# Side-chain swaps in a nanobody against streptococcal GTP cyclohydrolase

The target, GTP cyclohydrolase from Streptococcus (possibly one domain of it): MAFQKTKGRYASFGIATSLPPELIDTFWEIIDHYLKGVFPLNSILTFKIIKNNNYLSYEYFDRKAGTRIVFDYKARFDPFYPETVYIVDNSGIETILLPHELN

The starting binder, a 123-residue nanobody: QVQLQESGGGLVQAGSSLRLACAATGSVGSLSLMGWYRQAPGKQRGMVAIIWESGSTYYADSVKGRFTISRDNAKNTVYLQMNSLKPEDTATYYCHALEGSGYRIPLKAEEYWGQGTQVTVSS

Numbering runs sequentially along each chain, without an antibody scheme. The site spans a helical face of the target (including Glu29, Ile30, His33 and Tyr34), a loop bearing Val38 and Phe39, and a strand from Arg68 to Tyr73. The binder's CDR3 pairs with that strand through backbone hydrogen bonds, while CDR2 and framework Met47 meet the loop.

All structures and binding outcomes here are computed predictions, not measurements. Each variant is made from the best design so far, the incumbent, and compared with it. Every swap is in the binder.

## Trp52Ile, Arg104Asn and Ile105Val

In CDR2, Trp52 rests against the target's Ile69. In CDR3, Arg104 touches the target's Val70 and forms a salt bridge with Asp72, while Ile105 contacts Tyr34 and Phe71 and pairs with the strand's backbone.

Checked in silico, this looks like a downgrade. The variant cannot be placed reliably on the target. All three side chains shrink and a charge disappears, so no single swap can be blamed.

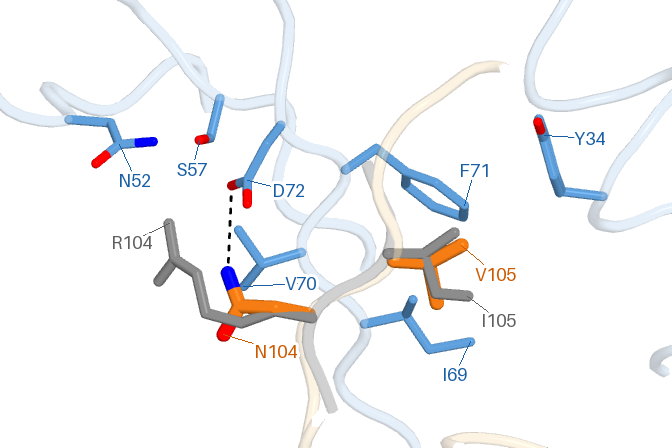
Ile105Val and Arg104Asn near the target's Tyr34, Val70, Phe71 and Asp72, with old side chains gray, new ones orange and target residues blue. The close-ups each come from a single predicted structure, whose polar contacts are dashed; the discussion ignores those that don't recur across predictions.

## Arg104Tyr and Leu107Ser

Arg104 supplies the salt bridge to the target's Asp72. Leu107, also in CDR3, sits among the target's Ile30, Tyr34, Tyr58, Phe71 and Tyr73, with a backbone hydrogen bond to Asp72.

The variant is likely far looser than the incumbent, and no dependable bound structure emerges. Losing the charge could explain this, as could putting a small polar serine in a hydrophobic pocket.

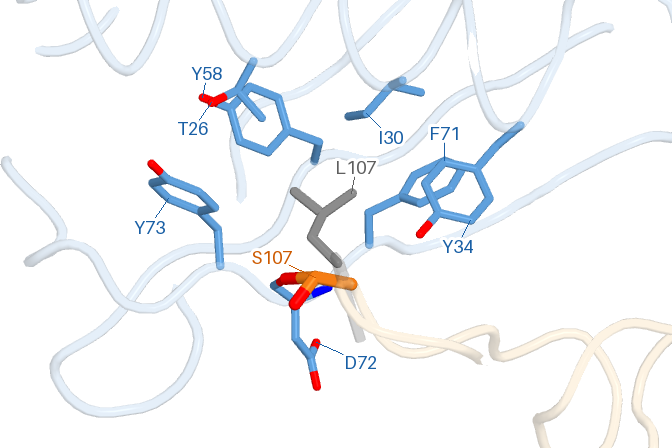
Leu107Ser among the target's Ile30, Tyr34, Tyr58, Phe71 and Tyr73.

## Ile50Val

Ile50, in CDR2, leans against the target's Phe39.

The takeaway is that predicted binding holds steady, so isoleucine stays. Val50 touches the target's Val38 instead, and the binder's Trp52 picks up Phe39. The neighbor may be compensating for the missing methyl group.

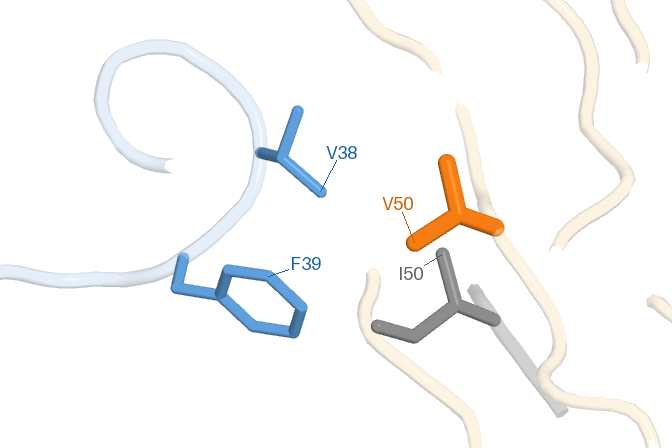
Ile50Val beside the target's Val38 and Phe39.

## Tyr103Arg and Leu107Val

Tyr103, in CDR3, lies against the target's Arg68 and Val70 and bonds to Val70 through its backbone. Leu107 fills the pocket between helix and strand.

Predicted affinity stays about the same, and neither swap is kept. Both backbone bonds survive. Val107 loses the target's Tyr34 and Tyr58 but retains Ile30, Phe71 and Tyr73 and adds Thr26. The binder's Tyr37 and Ala109 also gain contacts. A smaller aliphatic group seems tolerable in this pocket.

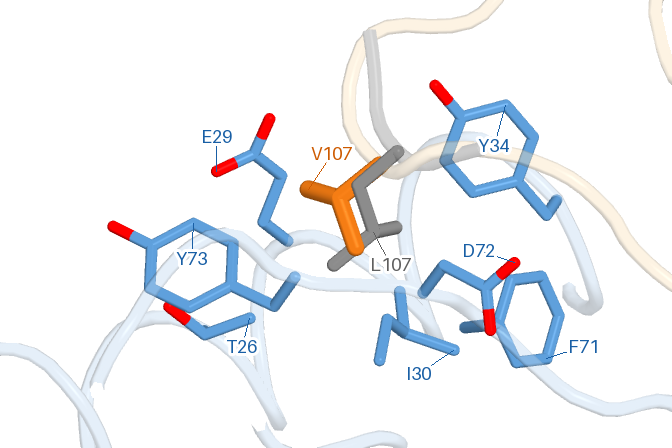
Leu107Val near the target's Thr26, Ile30, Tyr34, Phe71 and Tyr73.

## Leu33Arg and Tyr103Asn

Leu33, in CDR1, has no lasting contact with the target. Tyr103 lays its ring against the target's Arg68 and Val70.

In silico, the pair looks like a large upgrade, and it becomes the incumbent. Arg33 grazes the target's Tyr34, Val38 and Phe39. Asn103 keeps the backbone pairing and adds a hydrogen bond to the backbone of Arg68. An amide may suit this strand edge better than a ring, though the two swaps share the credit.

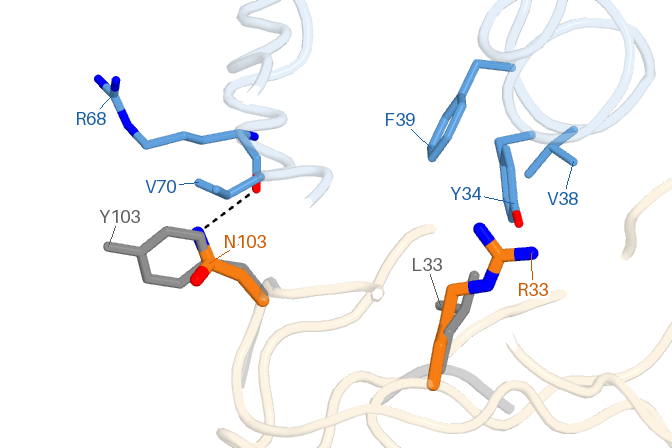
Tyr103Asn and Leu33Arg with the target's Tyr34, Val38, Phe39, Arg68 and Val70.

## Ile105Tyr

Ile105 nestles against the target's Tyr34 and Phe71, its backbone bonded to Val70 and Asp72.

This variant is expected to bind far more loosely than the incumbent, and its placement is uncertain. Tyrosine is probably too bulky for the space, and crowding here could disturb the strand pairing too.

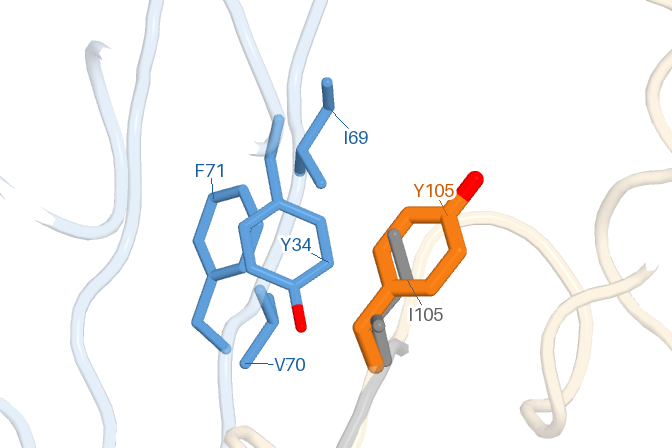
Ile105Tyr near the target's Tyr34, Ile69, Val70 and Phe71.

## Arg33Val and Asn103Arg

Arg33 brushes the target's Tyr34, Val38 and Phe39, and Asn103 bonds to the backbone of its Arg68.

Modelled binding holds steady, and the incumbent remains. Val33 makes no persistent contact, while Arg103 bonds to the target's backbone at Gly66 and Arg68. Contacts around the target's loop reshuffle, and the binder's Arg104 loses a bond to the target's Ser57. Hydrogen bonding from position 103 may matter more than which residue provides it.

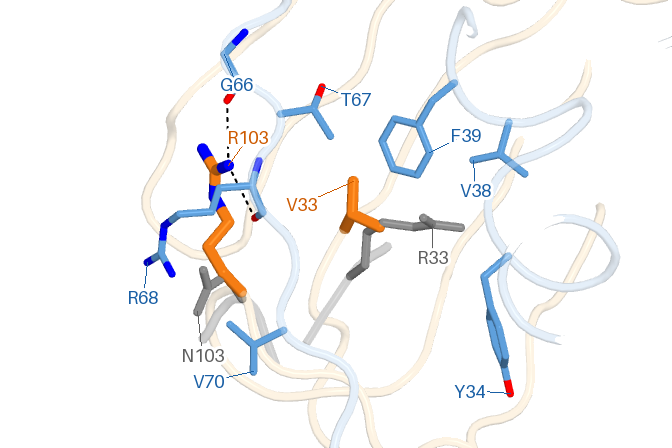
Asn103Arg and Arg33Val with the target's Tyr34, Val38, Gly66, Arg68 and Val70.

## Arg104Trp and Leu107Thr

Arg104 engages the target's Ser57, Val70 and Asp72, and Leu107 occupies the hydrophobic pocket.

Predicted affinity drops sharply, with no trustworthy arrangement of the complex. Threonine is about the size of the valine tolerated earlier, so its hydroxyl, the replacement of arginine, or both may be responsible.

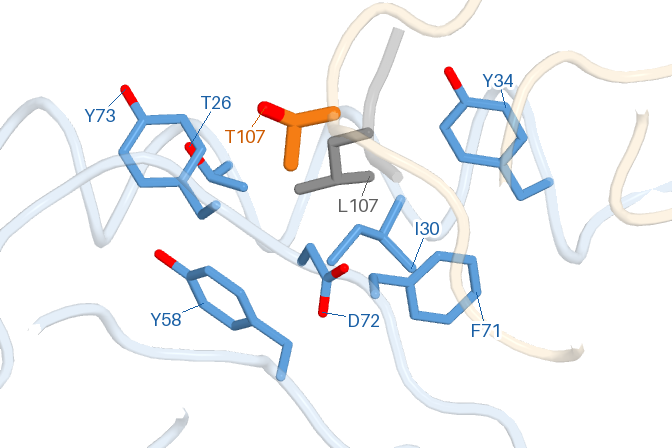
Leu107Thr among the target's Ile30, Tyr34, Tyr58, Phe71 and Tyr73.

## Asn103Ile

Asn103 hydrogen-bonds to the target's backbone at Arg68 and Val70.

The computed result is a large downgrade. Ile103 retains the Val70 pairing and touches Arg68, but its side chain cannot hydrogen-bond. The binder's Lys108 also loses its salt bridge to the target's Glu29. This lone swap supports the idea that position 103 benefits from a polar group.

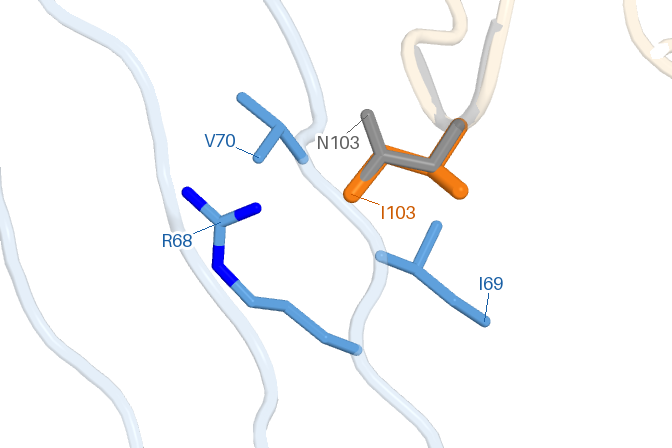
Asn103Ile beside the target's Arg68, Ile69 and Val70.

## Tyr58Leu, Arg104Gln and Leu107Trp

The binder's Tyr58, in CDR2, covers the target's Phe39 and Pro40. Arg104 pairs with the target's Asp72, and Leu107 sits in the pocket beside it.

The variant is likely much looser than the incumbent and has no convincing bound position. Glutamine lacks the charge and tryptophan may overfill the pocket, but the three effects cannot be separated.

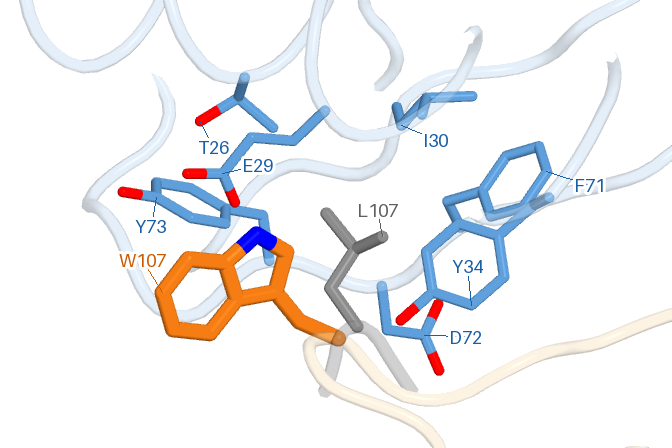
Leu107Trp near the target's Ile30, Tyr34, Phe71 and Tyr73.

## Arg104Lys and Glu111Leu

Arg104 links the target's Ser57 and Asp72, while Glu111, in CDR3, hydrogen-bonds to the target's His33.

Here predicted binding deteriorates greatly, leaving the structure of the complex in doubt. Lysine keeps the charge but lacks arginine's flat, multidentate head group. Leucine cannot form the bond to His33. Either loss could matter.

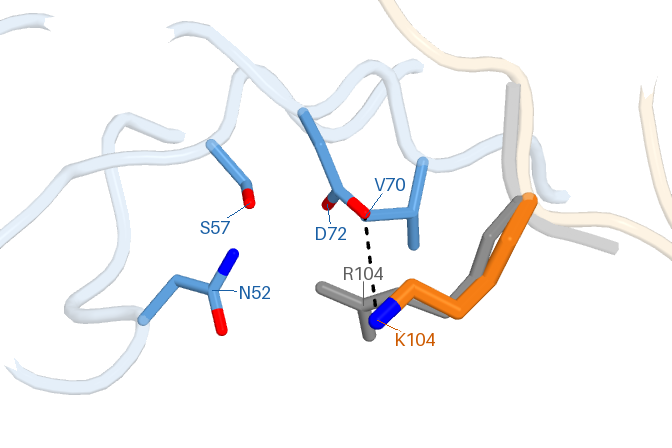
Arg104Lys near the target's Asn52, Ser57, Val70 and Asp72.

## Lys108Arg

Lys108, in CDR3, forms a salt bridge with Glu29 on the target's helix.

Predicted affinity rises substantially, and the swap is carried forward. Arg108 keeps the bridge, also lies against Glu29, and makes a backbone hydrogen bond to the target's Tyr34, although the binder's Leu98 loses touch with that tyrosine. The broader side chain probably fits the helix surface more closely.

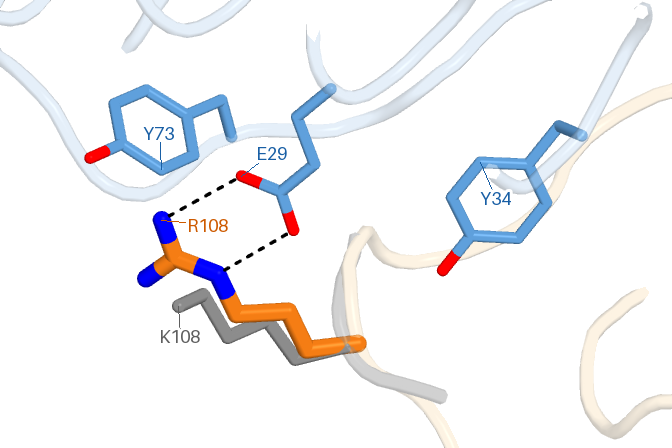
Lys108Arg with the target's Glu29, Tyr34 and Tyr73.

## Gly29Ser, Trp52Phe and Pro106Thr

Gly29, in CDR1, makes no regular contact. Trp52 rests on the target's Ile69, and Pro106, in CDR3, only skims Tyr34 and Asp72.

Checked in silico, the trio looks like an upgrade, and all three are kept. Their own contacts are essentially unchanged and do not explain the gain. Elsewhere, the binder's Arg33 bonds to the backbone of the target's Tyr34, Leu98 regains Tyr34, and Leu107 trades the target's Tyr58 for Asp72. The binder may have settled a little differently.

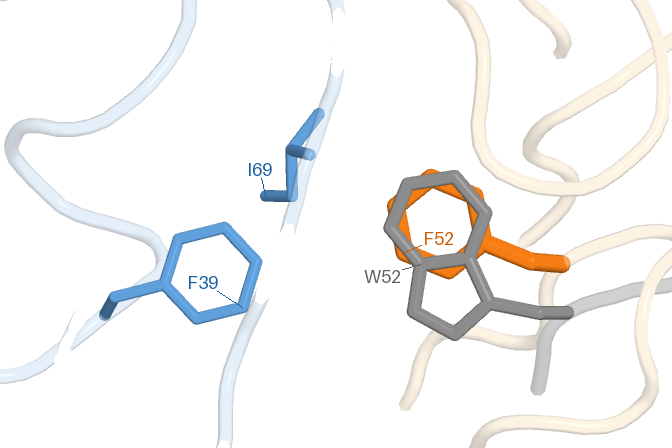
Trp52Phe beside the target's Phe39 and Ile69.

## Arg33Leu and Ile50Leu

Arg33 now bonds to the backbone of the target's Tyr34 and touches Val38. Ile50 contacts both Val38 and Phe39.

The variant is likely looser than the incumbent. Leu33 has no stable contact, and Leu50 retains only Phe39. Both positions lose Val38, which may contribute along with the missing hydrogen bond.

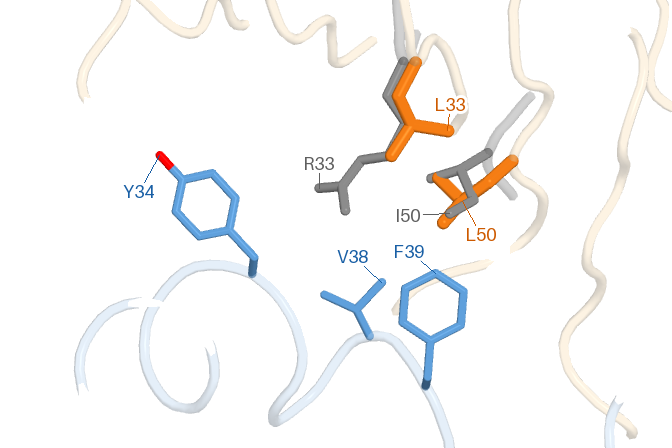
Ile50Leu and Arg33Leu near the target's Tyr34, Val38 and Phe39.

## Arg108Tyr

Arg108 lies against the target's Glu29 and Tyr73, with a salt bridge to the first and a hydrogen bond to the second.

The takeaway is little change in predicted binding, so arginine stays. Tyr108 touches both residues and adds Thr26, to which it hydrogen-bonds. Its backbone bonds to the target's Tyr34. Broad contact and new polar bonds apparently make up for the charge.

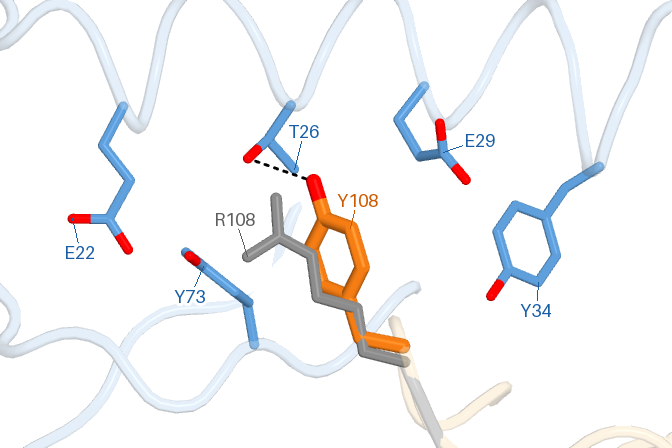
Arg108Tyr with the target's Thr26, Glu29, Tyr34 and Tyr73.

## Arg33Val, Tyr58Val and Arg108Tyr

Arg33 reaches the target's Tyr34 and Val38, the binder's Tyr58 touches the target's Phe39, and Arg108 spans Glu29 and Tyr73.

Predicted affinity is about the same, and the incumbent stands. Val33 is out of contact, Val58 still meets Phe39, and Tyr108 again bonds to Thr26. Arg33 therefore seems dispensable in this setting, so the loss from Arg33Leu and Ile50Leu should not be pinned on its removal alone.

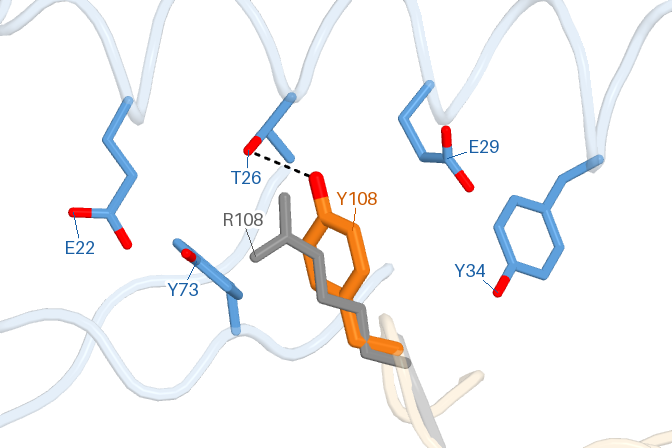
Arg108Tyr near the target's Glu22, Thr26, Glu29 and Tyr73.

## Phe52Val

Phe52 sets its ring against the target's Ile69.

In silico, this looks like a major downgrade. Val52 makes no sustained contact, and the binder's Arg33 loses its bond to the target's Tyr34. Valine is probably too short to reach Ile69, which both tryptophan and phenylalanine manage.

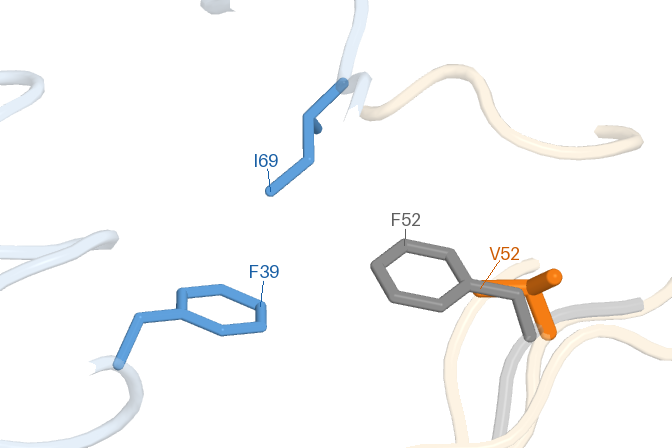
Phe52Val beside the target's Phe39 and Ile69.

## Arg104Ala and Leu107Pro

Arg104 bonds to the target's Ser57 and Asp72. Leu107 fills the pocket and pairs with the backbone of Asp72.

The variant is expected to be far looser than the incumbent. Ala104 retains only its contact with the target's Val70. Pro107 stays in the pocket but loses Ile30 and the backbone bond, as fits a residue with no amide hydrogen. The binder's Arg33 and Arg108 lose hydrogen bonds too. Both swaps plausibly contribute.

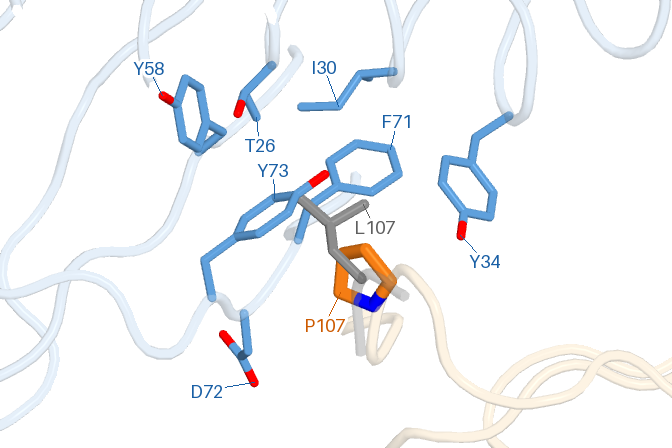
Leu107Pro among the target's Ile30, Tyr34, Phe71, Asp72 and Tyr73.

## The overall best design

The final incumbent carries Gly29Ser, Leu33Arg, Trp52Phe, Tyr103Asn, Pro106Thr and Lys108Arg. It is predicted to bind far better than the starting nanobody, with a confidently modelled interface.

Its sequence: QVQLQESGGGLVQAGSSLRLACAATGSVSSLSRMGWYRQAPGKQRGMVAIIFESGSTYYADSVKGRFTISRDNAKNTVYLQMNSLKPEDTATYYCHALEGSGNRITLRAEEYWGQGTQVTVSS

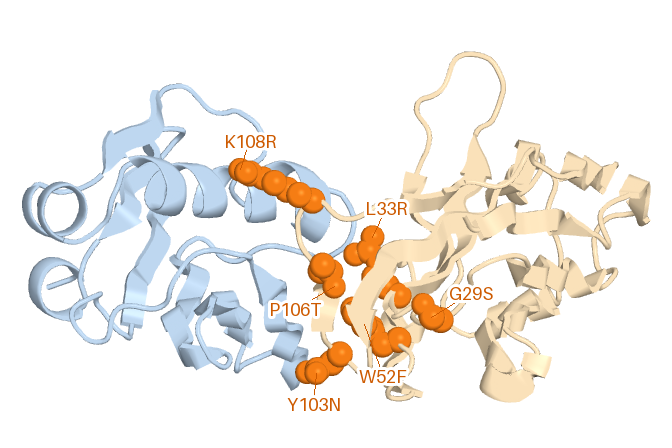
The whole final complex, with the target pale blue, the binder pale orange and side chains that differ from the start as orange spheres.

## What this target wants from a binder

The predictions favor a CDR3 that pairs with the target's strand at Val70 and Asp72 through binder positions 103, 105 and 107. Position 105 suits isoleucine, tucked against the target's Tyr34 and Phe71, and tyrosine there is best avoided. Position 107 suits leucine or possibly valine. Variants with serine, threonine, tryptophan or proline there all fare badly in the predictions, but each also replaces Arg104. That arginine, paired with the target's Asp72, is worth keeping: every variant without it is predicted to be worse, although it is never swapped alone.

At binder position 103, the predictions favor a side chain that hydrogen-bonds to the target's backbone, such as asparagine or arginine, and disfavor isoleucine. At 108, arginine does better than lysine against the target's Glu29, and tyrosine does about as well as arginine.

In CDR2, they favor an aromatic ring at 52 to reach the target's Ile69, so avoid shortening it to valine. Isoleucine or valine at 50 suits the target's Val38 and Phe39 loop. Binder positions 33 and 58 appear more forgiving.